# Substitutions in a minibinder against a bacterial mRNA interferase

Target, bacterial mRNA interferase: MVIRSGSIYWVDFSPGKGSEPMGKRPGLVIQNDALNDSNINTVIMLAITSTLKFGELPGNIVLQKGEANMPRRCVINVSQIKSVDKKSIKENIGALSEKRMAEVYQGLRLVMNIPLIA

Starting binder: MNDIKFIEIKKIGDKLIFKFIKEYNGEEYLVIFELDKNGEVDIEVYSENGEIIYEEDVEWSELENDDELEDFFSWIAEDILEFILKEREKQ

The predicted pose of the binder on its target:
């Protein structure tokens, strides 16, 4: 499976619990594709939630119904940054447009205190 | 907290009904998704005593695969329960 920045996958964010079933949830890849194509074992991702109230938080991005093949409105949570083993990444759901990924990067810069170049 | 368990799919008239159960702190919660032919999904969460503790109506894009619906509904049910149970603990 080819992992791409800006694509959404089903992900098992809790891979350490081998004795109990864990539900999978959507996650957005934000890791650079040069790293995704390398031998690195992990992928940096953002969790996606269906709880629309989180869309009120600064920096979070609300996806519309049907966007990136998501069947309902949902929220990309820029504060839920996860390092995920490639083995925990399952089926591809869809992909964001370049415009929407730019919004994600802006949200990440805001929550991570990344300085602007003035 | 235990993972949510898928219970069944039923077709009643033009509606498709998915049921999930989750146990939390010795209580059992029932989550029901009702999808009609127009792509409307009605979501209800019942407490152990049968009281509705959450309701939501949501527009849904077309999905033709029951397995995809189960996956999305399972994710949404977990999100709803996580949120409402945290809110109840604050009270």

All structures and effects on binding described here were predicted by computation, not measured.

## 1. I76→S

The I76→S variant of the binder was predicted to lose much of its affinity. In the binder's helix, I76 had rested against target R72; with serine, the binder could not be placed reliably. A small polar group probably could not cover the arginine's hydrocarbon stem. The starting binder remained the parent sequence.

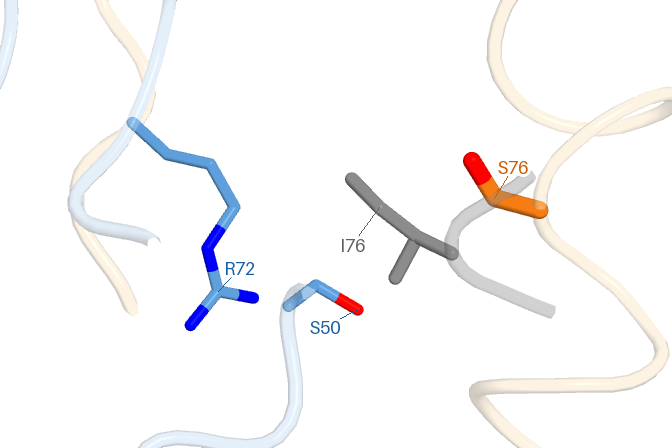
I76→S overlaid on the parent pose near target S50 and R72, with the old side chain gray, the new one orange and target residues blue. Each close-up shows one of several predicted models, with close polar atoms joined by dashes; the description keeps to bonds found in a majority of the models.

## 2. E56→L + E59→R

Evaluated E56→L + E59→R. This binder was predicted to bind far more weakly than the parent sequence. The two strand glutamates had formed salt bridges, E56 with target R72 and E59 with target K65, and no dependable complex emerged without them. Lost charge complementarity was the likely cause, though neither substitution was tested alone.

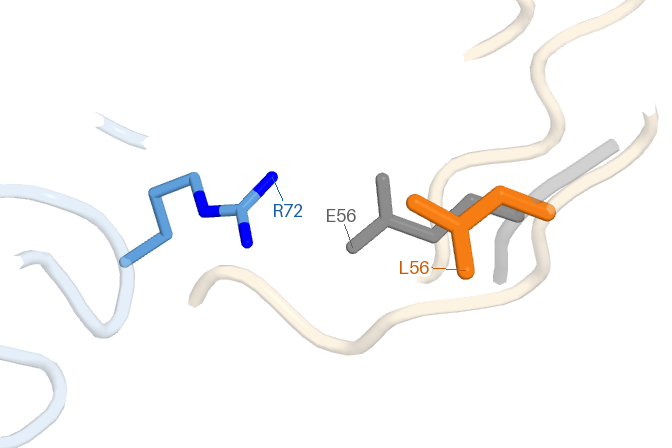
E56→L overlaid on the parent pose beside target R72.

## 3. F72→M + W75→Q

Applied to the parent sequence, F72→M + W75→Q strongly disfavored predicted binding. From the binder's helix, F72 had contacted target W10, M70 and P71, while W75 had spanned target W10, R25, P26, I48, T49, S50 and M70. The variant's position was uncertain, perhaps because flexible chains filled this largely nonpolar patch less well than rings.

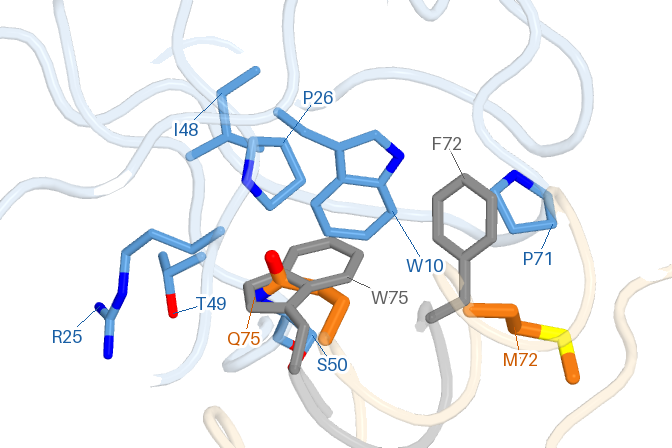
F72→M + W75→Q overlaid on the parent pose among target W10, R25, P26, I48 and P71.

## 4. W60→F

When the binder took on W60→F, the result was an improvement in predicted binding. This loop residue lay against target P71 and R72 both before and after, so its partners alone did not explain the gain. The smaller ring may have fitted more comfortably. This variant became the parent sequence.

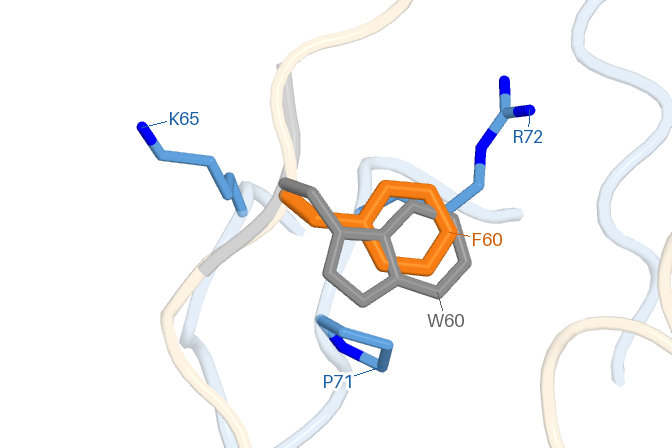
W60→F with target K65, P71 and R72.

## 5. D79→L

The D79→L substitution severely compromised computed affinity for the target. On the binder's helix, D79 had formed a salt bridge with target R25 and hydrogen bonds with target T49 and S50, including the S50 backbone. Leucine's side chain could supply none of these, which probably explained why no clear binding arrangement remained.

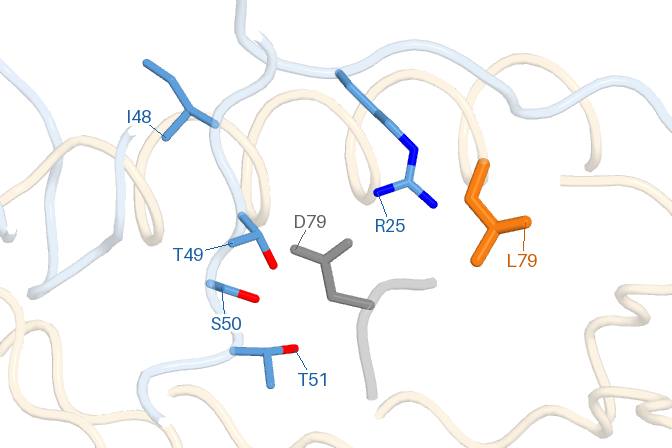
D79→L overlaid on the parent pose near target R25, T49 and S50.

## 6. F60→Y

Under F60→Y, predicted affinity for the target went down sharply. Tyrosine still met target P71 and R72, but binder V58 lost target R72, binder F72 lost target M70, and binder E82 lost its salt bridge to target R25. Binder D71 also came near the like-charged target E91. Accommodating the added hydroxyl may have shifted the wider interface.

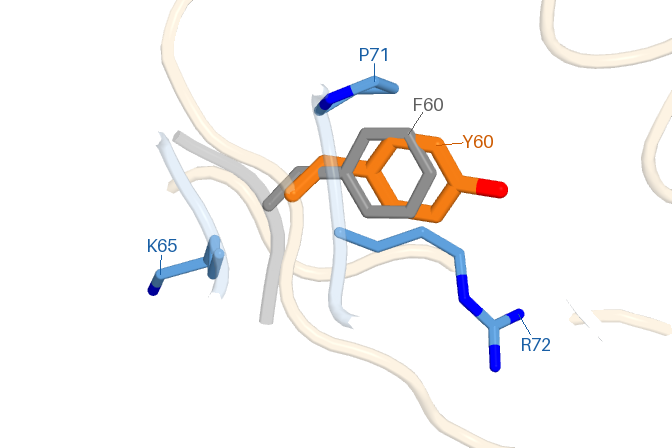
F60→Y with target K65, P71 and R72.

## 7. F72→M

The F72→M variant lost much of its modelled affinity. With the ring that had touched target W10, M70 and P71 removed, the complex became uncertain even though binder W75 was intact. This suggested that position 72 needed a broad aromatic surface as well as hydrophobicity.

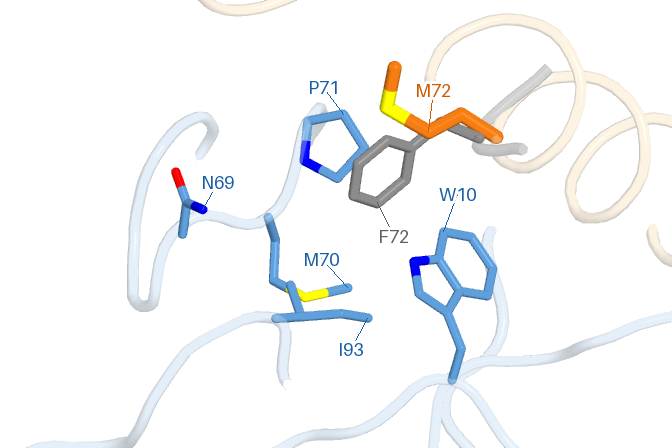
F72→M with target W10, N69, M70, P71 and I93.

## 8. L63→F + D79→P

Evaluated L63→F + D79→P. This binder was expected to bind far more weakly than the parent sequence, and had no reliable placement. Binder loop residue L63 had leaned on target P71. Proline removed the carboxylate serving target R25, T49 and S50 and may also have distorted the binder's helix. The effect of L63→F could not be separated.

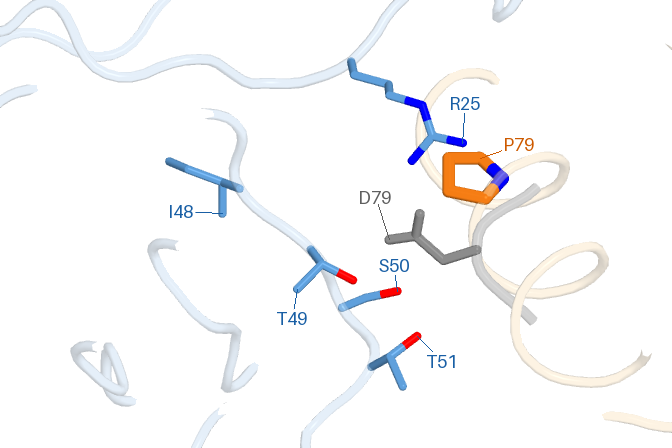
D79→P overlaid on the parent pose near target R25, T49 and S50.

## 9. E59→D + F83→E

Applied to the parent sequence, E59→D + F83→E disfavored predicted binding. The shorter D59 lost the salt bridge to target K65 and only grazed it and P71. Binder F83 had covered target T51 and K53; glutamate kept the T51 contact and paired with the K53 charge. The new bridge apparently did not make up for the combined losses.

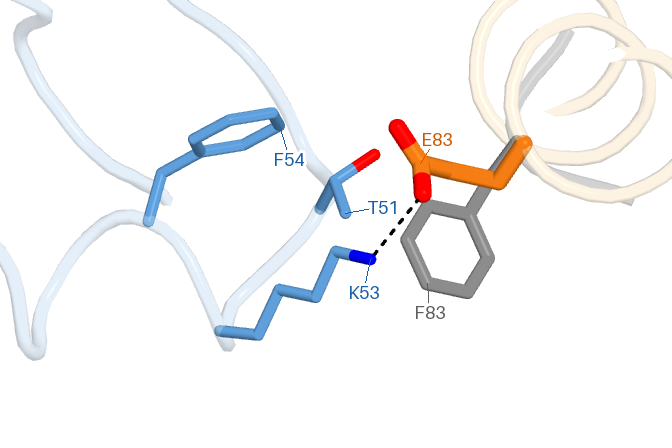
F83→E with target T51, K53 and F54.

## 10. D71→E

When the binder took on D71→E, the result was a large loss of computed binding. Binder helix residue D71 had touched target W10 and formed a salt bridge with target K24. Glutamate kept the charge yet gave no trustworthy complex. Its carboxylate, held farther out, may have been poorly placed, but the contacts did not establish a cause.

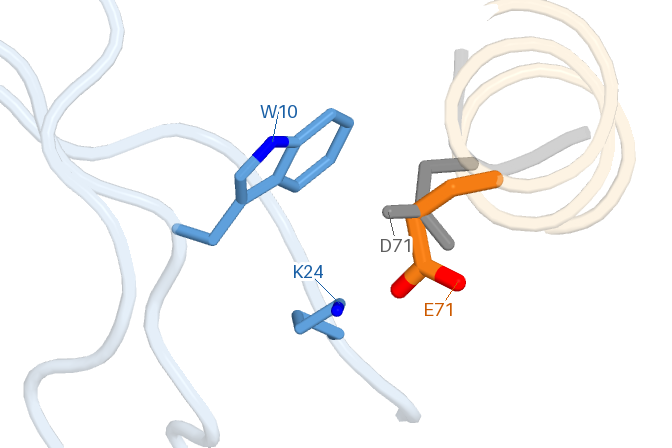
D71→E overlaid on the parent pose beside target W10 and K24.

## 11. I43→Q

The I43→Q substitution greatly compromised predicted affinity, leaving the binding geometry unresolved. Binder I43 had only brushed target R72, too slight a contact to explain the loss. This strand residue may instead have supported the binder's own hydrophobic core.

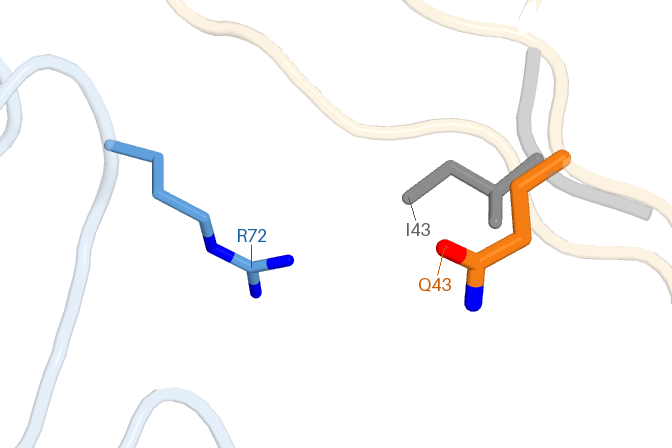
I43→Q overlaid on the parent pose beside target R72.

## 12. F60→L

Under F60→L, modelled affinity fell steeply. Leucine reached target P71 but no longer R72. Binder S61 gained contact with target K65 and a hydrogen bond to the P71 backbone, while binder E59 stopped packing against K65. The flat ring seemed better shaped to span the proline and arginine.

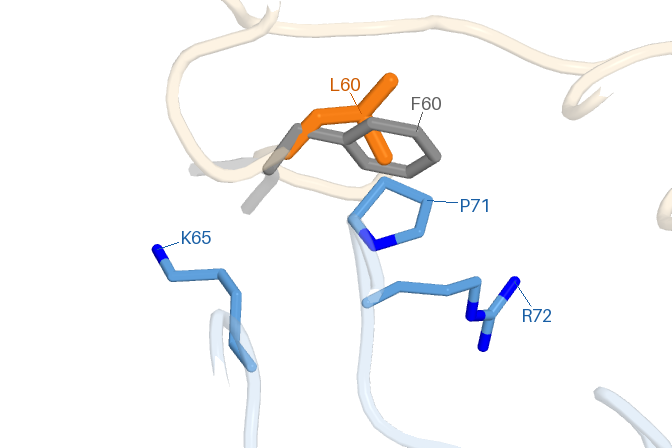
F60→L with target K65, P71 and R72.

## 13. S61→D

The S61→D variant kept about the same predicted affinity. This loop position retained its backbone-to-backbone hydrogen bond with target P71, which plausibly explained the tolerance. Aspartate added packing against target K65, G66 and P71, while binder E59 lost its packing against K65. The substitution was not carried forward.

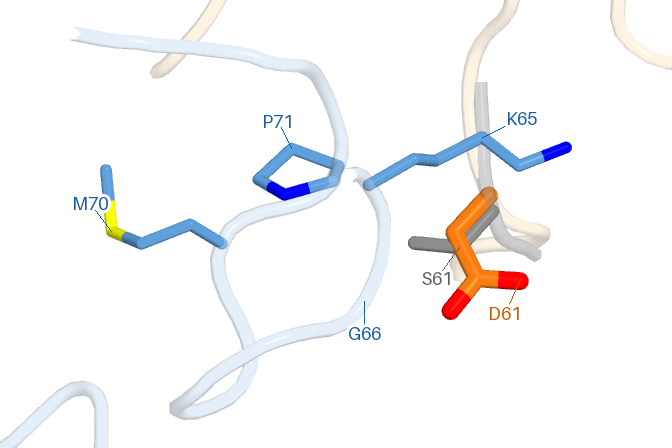
S61→D with target K65, G66, M70 and P71.

## 14. D79→Q

Evaluated D79→Q. This binder was predicted to bind far more weakly than the parent sequence, with no well-defined position on the target. Glutamine could form hydrogen bonds but was longer and uncharged. Together with leucine and proline, it suggested that target R25, T49 and S50 called for a short, negatively charged side chain.

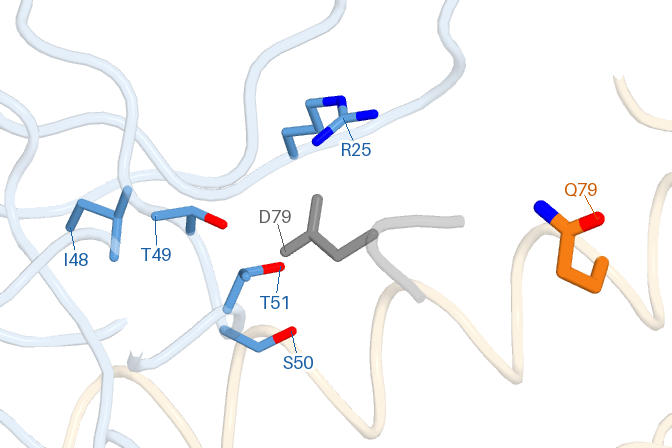
D79→Q overlaid on the parent pose near target R25, T49 and S50.

## 15. D71→M + F72→W

Applied to the parent sequence, D71→M + F72→W favored predicted binding. Binder M71 stayed against target W10 but gave up the salt bridge to K24. Binder W72 kept target W10, M70 and P71 and also reached I93. Elsewhere, binder S61 gained a hydrogen bond to the backbone of target P71, and binder S74 met target M22.

Broader nonpolar coverage probably outweighed the lost charge pair, though neither substitution could be credited alone. Both joined W60→F in the parent sequence.

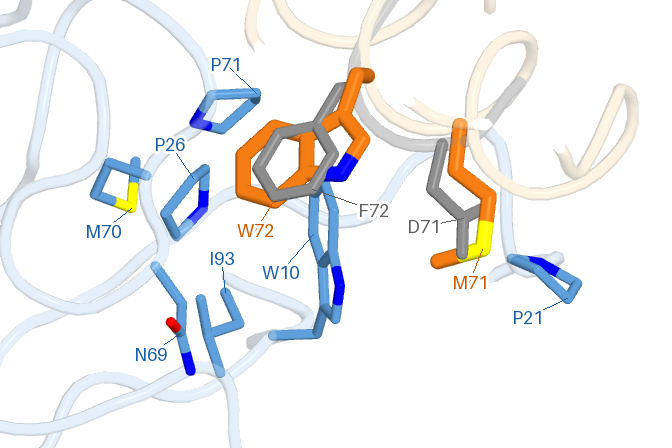
D71→M + F72→W with target W10, M70, P71 and I93.

## 16. F60→I

When the binder took on F60→I, the result was a loss of predicted binding. Isoleucine only skimmed target K65, P71 and R72, although binder E59 regained packing against K65 and binder W72 reached target P26. As with leucine, a branched aliphatic chain appeared to be a poor replacement for the ring, and F60 was retained.

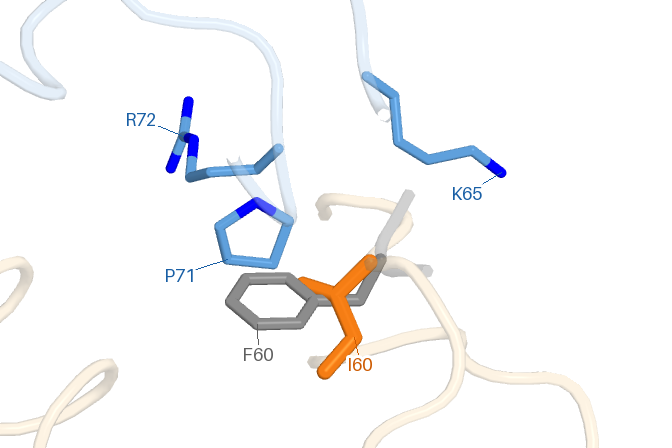
F60→I with target K65, P71 and R72.

## The final design and the target's preferences

The best design carried W60→F + D71→M + F72→W. Its interface was modelled with confidence, and it was predicted to bind far better than the starting binder.

Final binder: MNDIKFIEIKKIGDKLIFKFIKEYNGEEYLVIFELDKNGEVDIEVYSENGEIIYEEDVEFSELENDDELEMWFSWIAEDILEFILKEREKQ

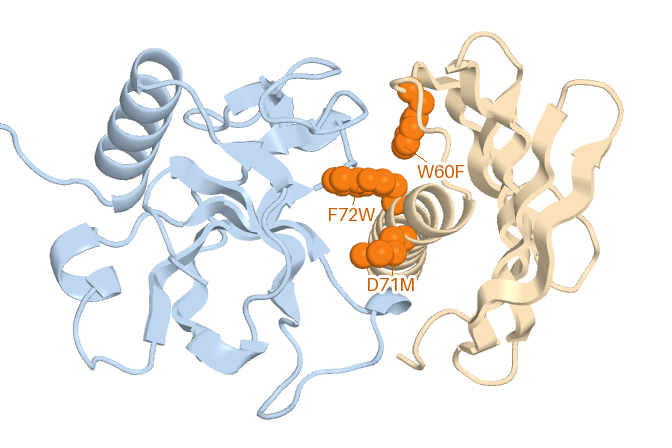
The final complex, with the target pale blue, the binder pale orange and the side chains changed from the start shown as orange spheres.

The predictions favored a binder helix presenting large aromatics, W72 and W75, to the patch around target W10 and M70, with nonpolar M71 alongside. They favored aspartate at binder position 79 for target R25, T49 and S50. Nearby, binder E82 also paired with R25, and binder F83 covered target T51, K53 and F54.

Around target P71 and R72, the models preferred phenylalanine at binder position 60, supported by hydrophobic I76. Binder glutamates E56 and E59 matched target R72 and K65, though they were changed only in double substitutions. Binder position 61 bonded through its backbone and accepted serine or aspartate.

In the binder, the predictions argued against polar replacements for I43 or I76, methionine at 72, glutamate at 71, tyrosine or branched aliphatic chains at 60, and every tested replacement of D79.